Side-chain replacements in a minibinder against a Paenibacillus RiboL-PSP-HEPN domain-containing protein

The target is a RiboL-PSP-HEPN domain-containing protein from Paenibacillus.

Target sequence: MKRGEYVGNSSDISGKVASQSYMAEMHNDGLYFLEQAKKATDEFLKRRFLRASIIYFCTSVEAAMCRIVSDKLVQIEHELEQGDEYIELKNSLNDPNGTPPRFFRSIDGKIKVVEDIFGSKIPLSIKRPYKQLTFLRNKIIHYSNSYKSQIYATGKVEKLAYGAPDVVDKFLSILFGYINLSDGYYKNRTSRY

Starting binder sequence: GDDLSDEEKKKLKKELKELQVIIDALIALVEALEKKAKTSSAKSDFKNLIGQLKNQYDLVEEFLDEPSKEFVEFVKDLIKNALKDIVSAVKKAQ

The two are predicted to dock like this:
């Protein structure tokens, strides 16, 4: 285990900018709910914990992408021309009341911005599993008549949830290669709770 | 890279290890820059870059047994990005 990747000190979260600690909080919550799902004997309780785990794991990566985009855009703001849409994005990400532009609201949009501002393409073998996980998260959140509950019966939700730590950790490791986000990130597969 | 022969995987793994040597050299360079930096702001910038490069090294290490040409090109892009950041930090420190 690499010592620099595990920080069990809760003071790293206290008093820091919320965006710096949010990724780590969501990741740890994802782990916690996954642990609860493994213990649950009641099927509806298990489904609740699996849904929560997927949502929190996906949110942790979204938080990381927002943070590295914000940091990078601040870093390069002097290179952006007046009226550049990335100036608008930077301002919205740094405004607590801001709403990001439409091109940055979807997972695909966020990934495209990351790839553009860092000048690189995230490997498909890492990108595709995360996008699959977010597709499931979207179905969980936007449950409708067209969404069939049989996905729970086939065990697909459970399989994707148990695989989520690997998927998310690989994607986060990619992002940490762009900008060092060591604030409270954990590769430990056990929650702090 | 799903259908790579064992020979192709060995070649890509060797290439990734060579990129790790480059990353190690950059870590050593930025560590020297950090040691010589005269302001706490410059030292902080260089420390962040050292962490970034160590993350790149560790990332390559995790994927040595599952190499792909796509991943090799991605690591090259990460190194290019880090070089730009190093140059920028040096200019800012002057």
């Amino acid at each position: 285990m690499k010592r620099g990747e595990y920080v069990g000190n809760s003071s790293d979260i206290s008093g820091k900018v919320a965006s710096q600690s949010y990724m780590a909080e969501m990741h740890n919550d994802g782990l916690y709910f996954l642990e609860q799902a493994k213990k649950a004997t009641d099927e509806f309780l298990k489904r609740r914990f699996l849904r929560a785990s997927i949502i929190y794991f996906c949110t942790s990566v979204e938080a990381a992408m927002c943070r590295i985009v914000s940091d990078k855009l601040v870093q390069i703001e002097h290179e952006l021309e007046q009226g550049d849409e990335y100036i608008e994005l930077k301002n919205s990400l740094n405004d607590p009341n801001g709403t990001p532009p439409r091109f940055f609201r979807s997972i695909d949009g966020k990934i495209k911005v990351v790839e553009d501002i860092f000048g690189s393409k995230i490997p498909l073998s890492i990108k595709r599993p995360y996008k699959q996980l977010t597709f499931l998260r979207n179905k969980i959140i936007h449950y409708s008549n067209s969404y069939k509950s049989q996905i729970y019966a086939t065990g697909k939700v459970e399989k994707l949830a148990y695989g989520a730590p690997d998927v998310v950790d690989k994607f986060l490791s990619i992002l940490f290669g762009y900008i060092n986000l060591s604030d409270g990130y954990y590769k430990n597969r056990t929650s702090r709770y | 890279g799903d259908d790579l022969s064992d020979e192709e995987k060995k070649k890509l793994k060797k290439e990734l290890k060579e990129l790790q040597v480059i990353i190690d050299a950059l870590i050593a360079l930025v560590e020297a820059l950090e040691k010589k930096a005269k302001t706490s702001s410059a030292k902080s910038d260089f420390k962040n870059l050292i962490g970034q490069l160590k993350n790149q090294y560790d990332l390559v290490e995790e994927f040595l047994d599952e190499p792909s040409k796509e991943f090799v090109e991605f690591v090259k892009d990460l190194i290019k990005n880090a070089l730009k950041d190093i140059v920028s930090a040096v200019k800012k420190a002057q």

All structures and outcomes here are computed rather than measured, with each effect judged by comparing predicted interfaces.

1. There is reason to expect that L78Y makes binding much weaker than in the starting design, our first template. Leu78, on binder helix 3, rests against target Gly177 and Tyr178. Tyrosine hydrogen-bonds to the Gly177 backbone, but binder Gln56 loses its own bond there, suggesting that the ring crowds this spot.

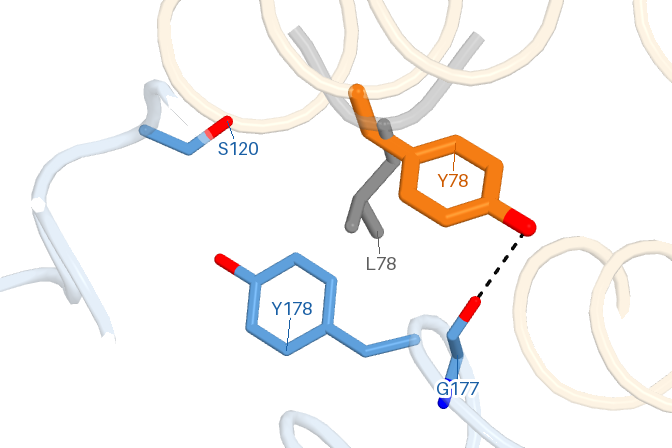
L78Y beside target Gly177 and Tyr178, with the old side chain gray, the new one orange and target residues blue. In every panel, a dashed line is a polar contact in that particular model; some don't hold up in repeat predictions, and the text doesn't count them.

2. The predicted outcome of N48D+Q52K is a loss of binding. On binder helix 2, residue 48 only grazes target Asn180 in either form. Lys52 still leans on target Tyr178 but gives up glutamine's hydrogen bond to that backbone and its packing against target Ile179, probably the costlier change.

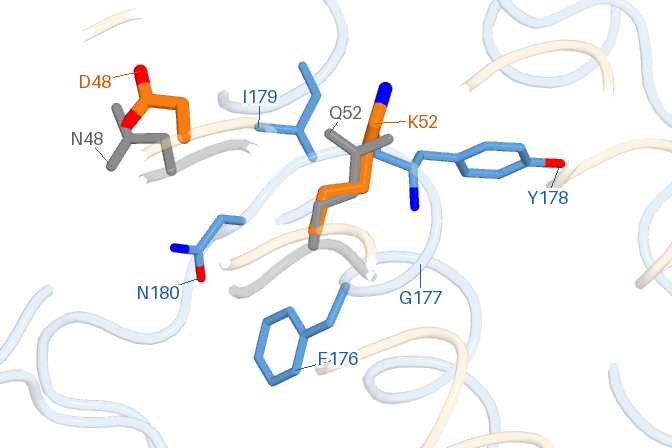
N48D+Q52K near target Tyr178, Ile179 and Asn180.

3. Modelling E66T gives essentially unaltered binding. Glu66, in a binder loop, merely brushes target Lys170, so little seems lost when threonine makes no lasting contact. The template stays.

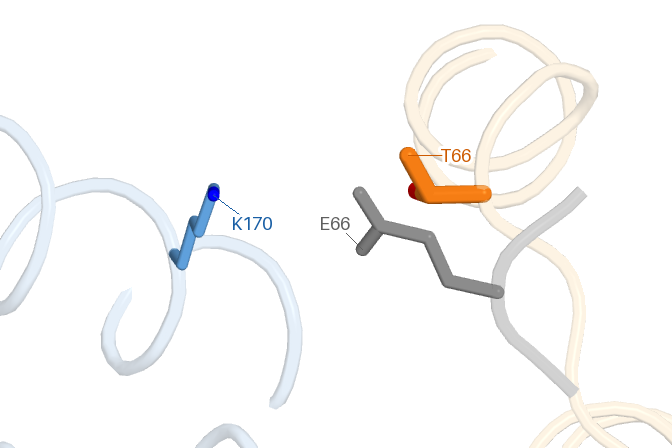
E66T with target Lys170.

4. The E62W+F63L change is predicted to be roughly neutral and is not kept. On binder helix 2, Trp62 trades a salt bridge with target Lys187 for packing against target Lys170, while Leu63 loses phenylalanine's contacts with target Ile126 and Lys170. Binder Phe71 now meets target Pro123 and Ile126, perhaps compensating.

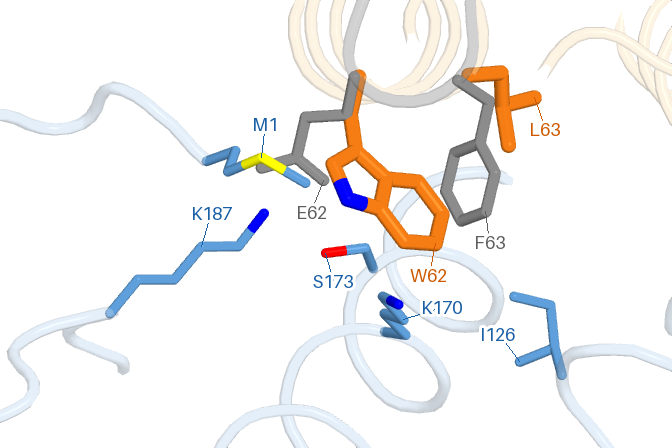
E62W+F63L among target Ile126, Lys170 and Lys187.

5. When Q56E+E62Y is applied, modelled binding weakens sharply. On binder helix 2, Glu56 lacks the amide that donates a hydrogen bond to the target Gly177 backbone. Tyr62 lies against target Lys170 and Ser173 but forfeits the salt bridge to target Lys187. Either loss may contribute.

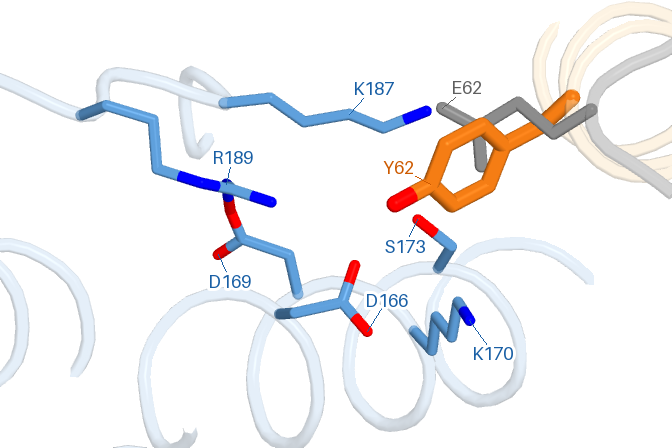
E62Y near target Lys170, Ser173 and Lys187.

6. Predicted binding with L78F worsens greatly. Phenylalanine hardly reaches target Gly177 and leaves target Tyr178, and binder Gln56 again loses its hold. New hydrogen bonds from binder Asn81 to the target backbone at Phe118 and Gly119 do not rescue it. Both aromatic replacements seem too bulky for leucine's place.

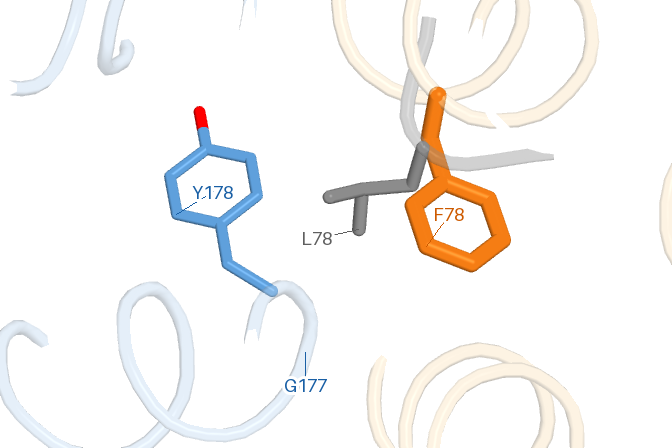
L78F beside target Gly177 and Tyr178.

7. We can expect Q52N to make binding weaker. One methylene shorter, binder Asn52 hydrogen-bonds to the backbone of target Asn180 and abandons target Tyr178 and Ile179. Reach appears to matter more here than having an amide.

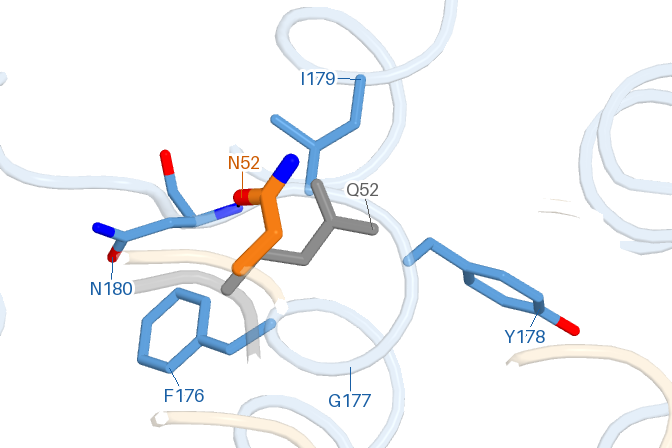
Q52N with target Tyr178, Ile179 and Asn180.

8. The computed outcome of F74D is a large loss of binding. Phe74, on binder helix 3, covers target Ser120 through Pro123, plus Ile174 and Tyr178. The aspartate design cannot be placed reliably on the target, so its contacts are unknown, but burying a carboxylate on this largely nonpolar patch is probably costly.

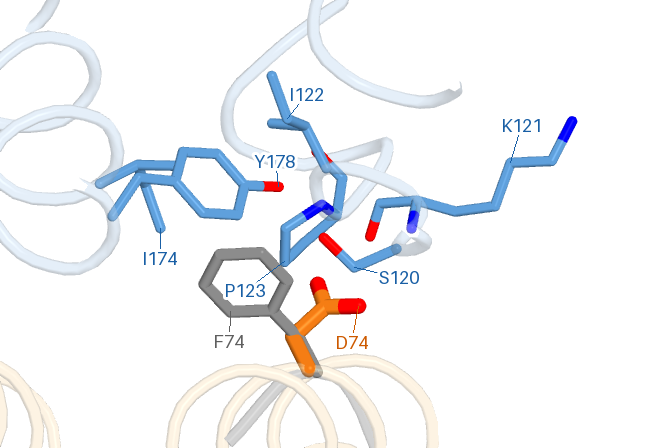
F74D laid onto the template's pose, near target Pro123, Ile174 and Tyr178.

9. For E70K, the model gives severely impaired binding. Glu70, on binder helix 3, sits against target Pro123 and Leu124 and hydrogen-bonds to the latter's backbone; lysine finds no stable contact. Target Leu124 begins a helix, where exposed backbone NH groups would plausibly favor a carboxylate over a positive charge.

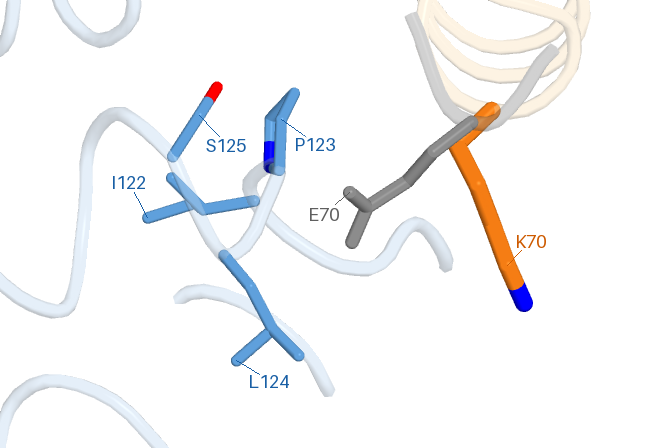
E70K beside target Pro123, Leu124 and Ser125.

10. The S88R change is predicted to help binding, and this design becomes the template. Ser88, on binder helix 3, has no consistent partner. Arginine reaches across target Gln75 and Ile76 to form a salt bridge with target Glu79. That apparently outweighs the nearby positive charge of target Lys72 and the lost contact between binder Leu78 and target Gly177.

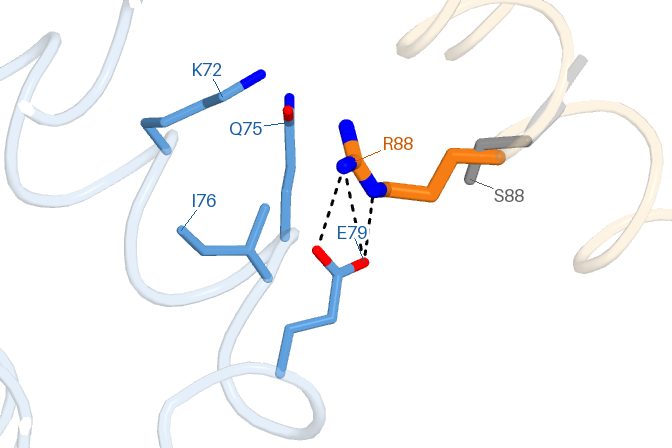
S88R with target Lys72, Gln75, Ile76 and Glu79.

11. When D58S is applied to the new template, binding is expected to stay much the same. Neither side chain at this binder helix 2 position engages the target steadily, and the replacement is not kept.

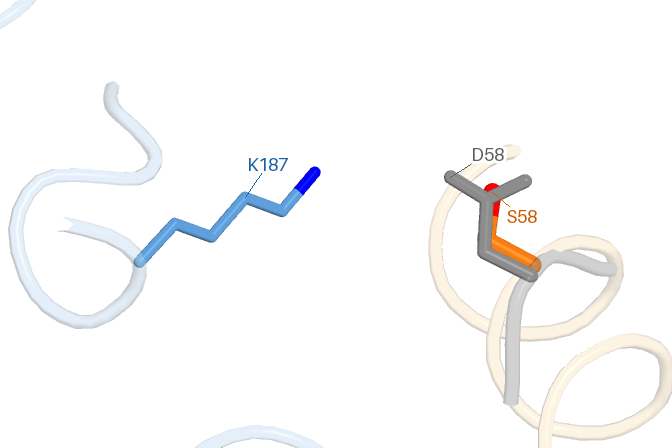
D58S with target Lys187.

12. Modelled binding with F63I+D85W worsens markedly. Binder Ile63 loses the contacts with target Ile126 and Lys170, and on helix 3 Trp85 exchanges a salt bridge to target Lys72 for a glancing touch on target Gln75. Design 4 tolerates losing binder Phe63, which points toward the salt bridge, though neither replacement is tested alone.

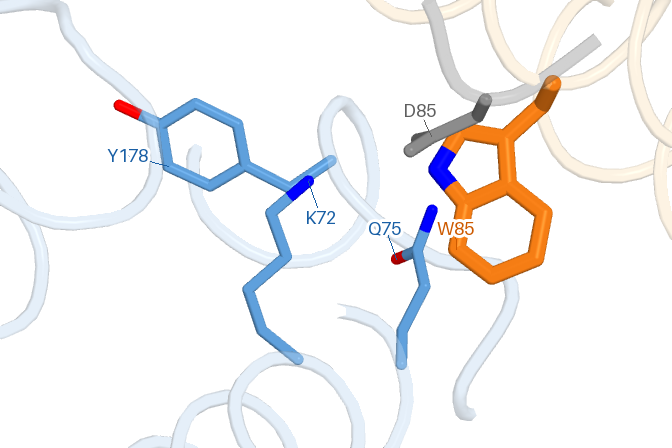
D85W near target Lys72 and Gln75.

13. There is reason to expect much weaker binding from L59I+N81W. On binder helix 2, Ile59 keeps leucine's contacts with target Ser173 and Ile174. On helix 3, Asn81 hydrogen-bonds to target Lys72 in this template, whereas tryptophan packs against target Lys72, Ile117 and Phe118. The lost bond, the added bulk or isoleucine's lower helix propensity could be responsible.

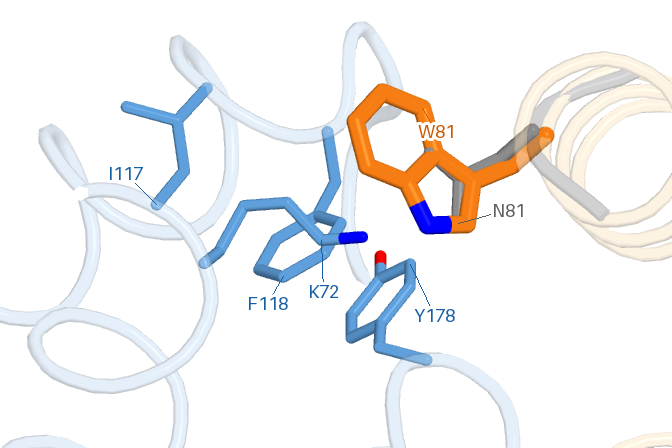
N81W among target Lys72, Ile117 and Phe118.

14. The predicted result of Q52E+D77P is a loss of binding. Binder Glu52 stays against target Tyr178 and Ile179 but loses the backbone hydrogen bond. Binder Pro77 touches target Ser120 as aspartate does, yet proline may strain helix 3. The two effects cannot be separated.

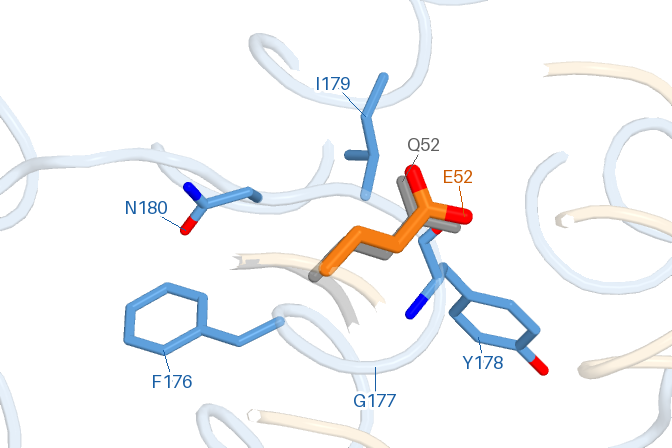
Q52E beside target Tyr178 and Ile179.

15. Modelling Q52M+E70W gives impaired binding. Binder Met52 preserves the packing against target Tyr178 and Ile179 without the hydrogen bond, while Trp70 loses glutamate's grip on target Pro123 and Leu124. Given design 9, position 70 is a reasonable suspect.

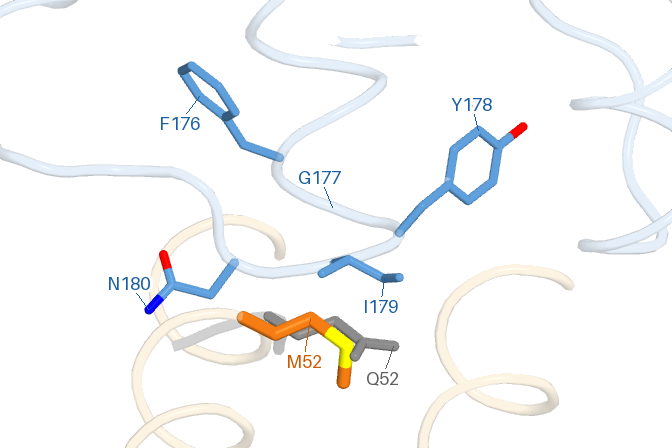
Q52M near target Gly177, Tyr178 and Ile179.

16. The D77N change is computed to be about neutral for binding and is not carried forward. Both side chains rest on target Ser120, so the charge at this binder position seems dispensable.

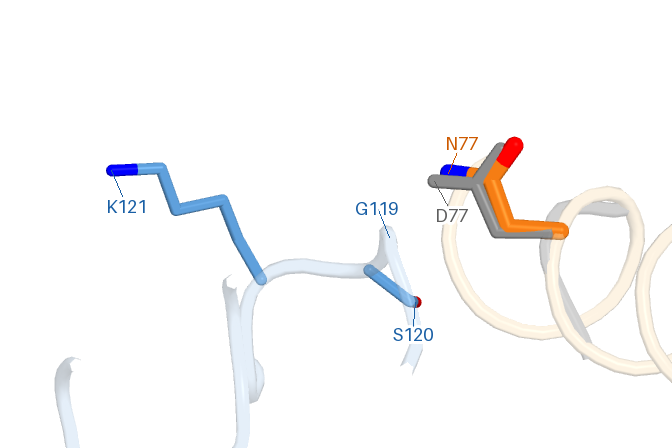
D77N with target Gly119, Ser120 and Lys121.

17. When F74W+D85W is applied, binding is expected to weaken greatly. Binder Trp74 hydrogen-bonds to target Tyr178 but leaves target Ser120 through Ile122. Binder Trp85 lies on target Gln75 and Ile76, without the salt bridge to target Lys72. On helix 2, binder Asn55 also loses its bond to target Asn180, suggesting that the large rings unsettle the wider interface.

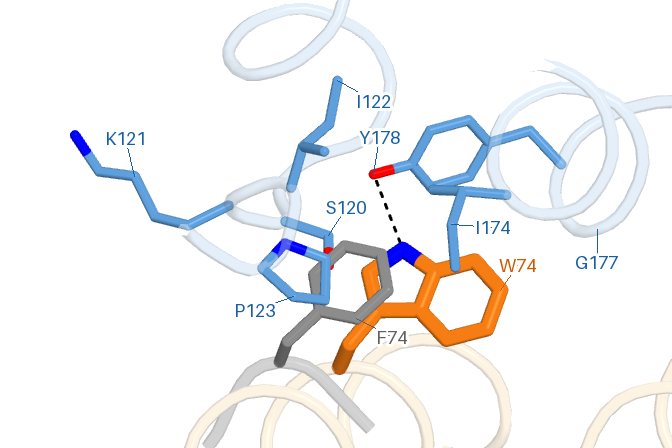
F74W among target Pro123, Ile174, Gly177 and Tyr178.

18. Predicted binding with Q52M+F74L improves, and both replacements are kept. Binder Met52 loses the hydrogen bond but packs against target Gly177 as well as Tyr178 and Ile179. Binder Leu74 retains only target Pro123 and Ile174, while binder Leu78 regains target Gly177. A smaller residue at 74 may let the helices settle closer, but neither replacement can be credited alone.

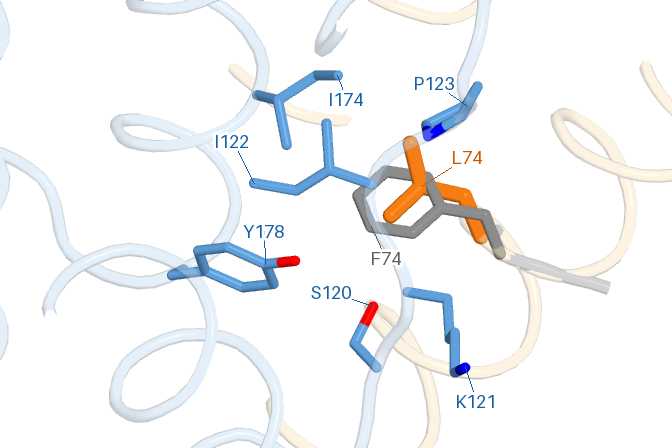
F74L beside target Pro123, Ile174 and Tyr178.

The best design is the last, carrying Q52M+F74L+S88R. Its interface is confidently modelled, and it is predicted to bind far better than the starting design.

Final sequence: GDDLSDEEKKKLKKELKELQVIIDALIALVEALEKKAKTSSAKSDFKNLIGMLKNQYDLVEEFLDEPSKEFVELVKDLIKNALKDIVRAVKKAQ

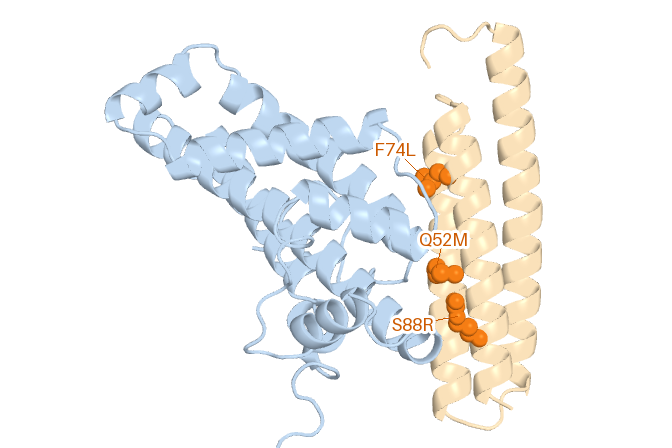
The final complex, with the target pale blue, the binder pale orange and the side chains of Q52M+F74L+S88R as orange spheres.

The predictions favor a binder that fits closely around target Ser173 through Asn180. On binder helix 2, that means a long, uncharged side chain at 52, the amides of Asn55 and Gln56 bonding to the target backbone, and Leu59 for packing. On helix 3, it means leucine at 78 and a hydrophobic residue at 74, with Leu74 alongside Met52 the best pairing tried.

Around this core, they favor binder Glu70 by target Pro123, binder Asn81 and Asp85 facing target Lys72, and binder Arg88 reaching target Glu79. Binder positions 58, 66 and 77 tolerate the small polar replacements tried. The clearest things to avoid in the binder are aromatic rings at 78, aspartate at 74, lysine at 70 and a shortened amide at 52. Tryptophan at 70, 74, 81 or 85, a charge at 52 and proline at 77 also look unfavorable, though each is seen only in combination with another replacement.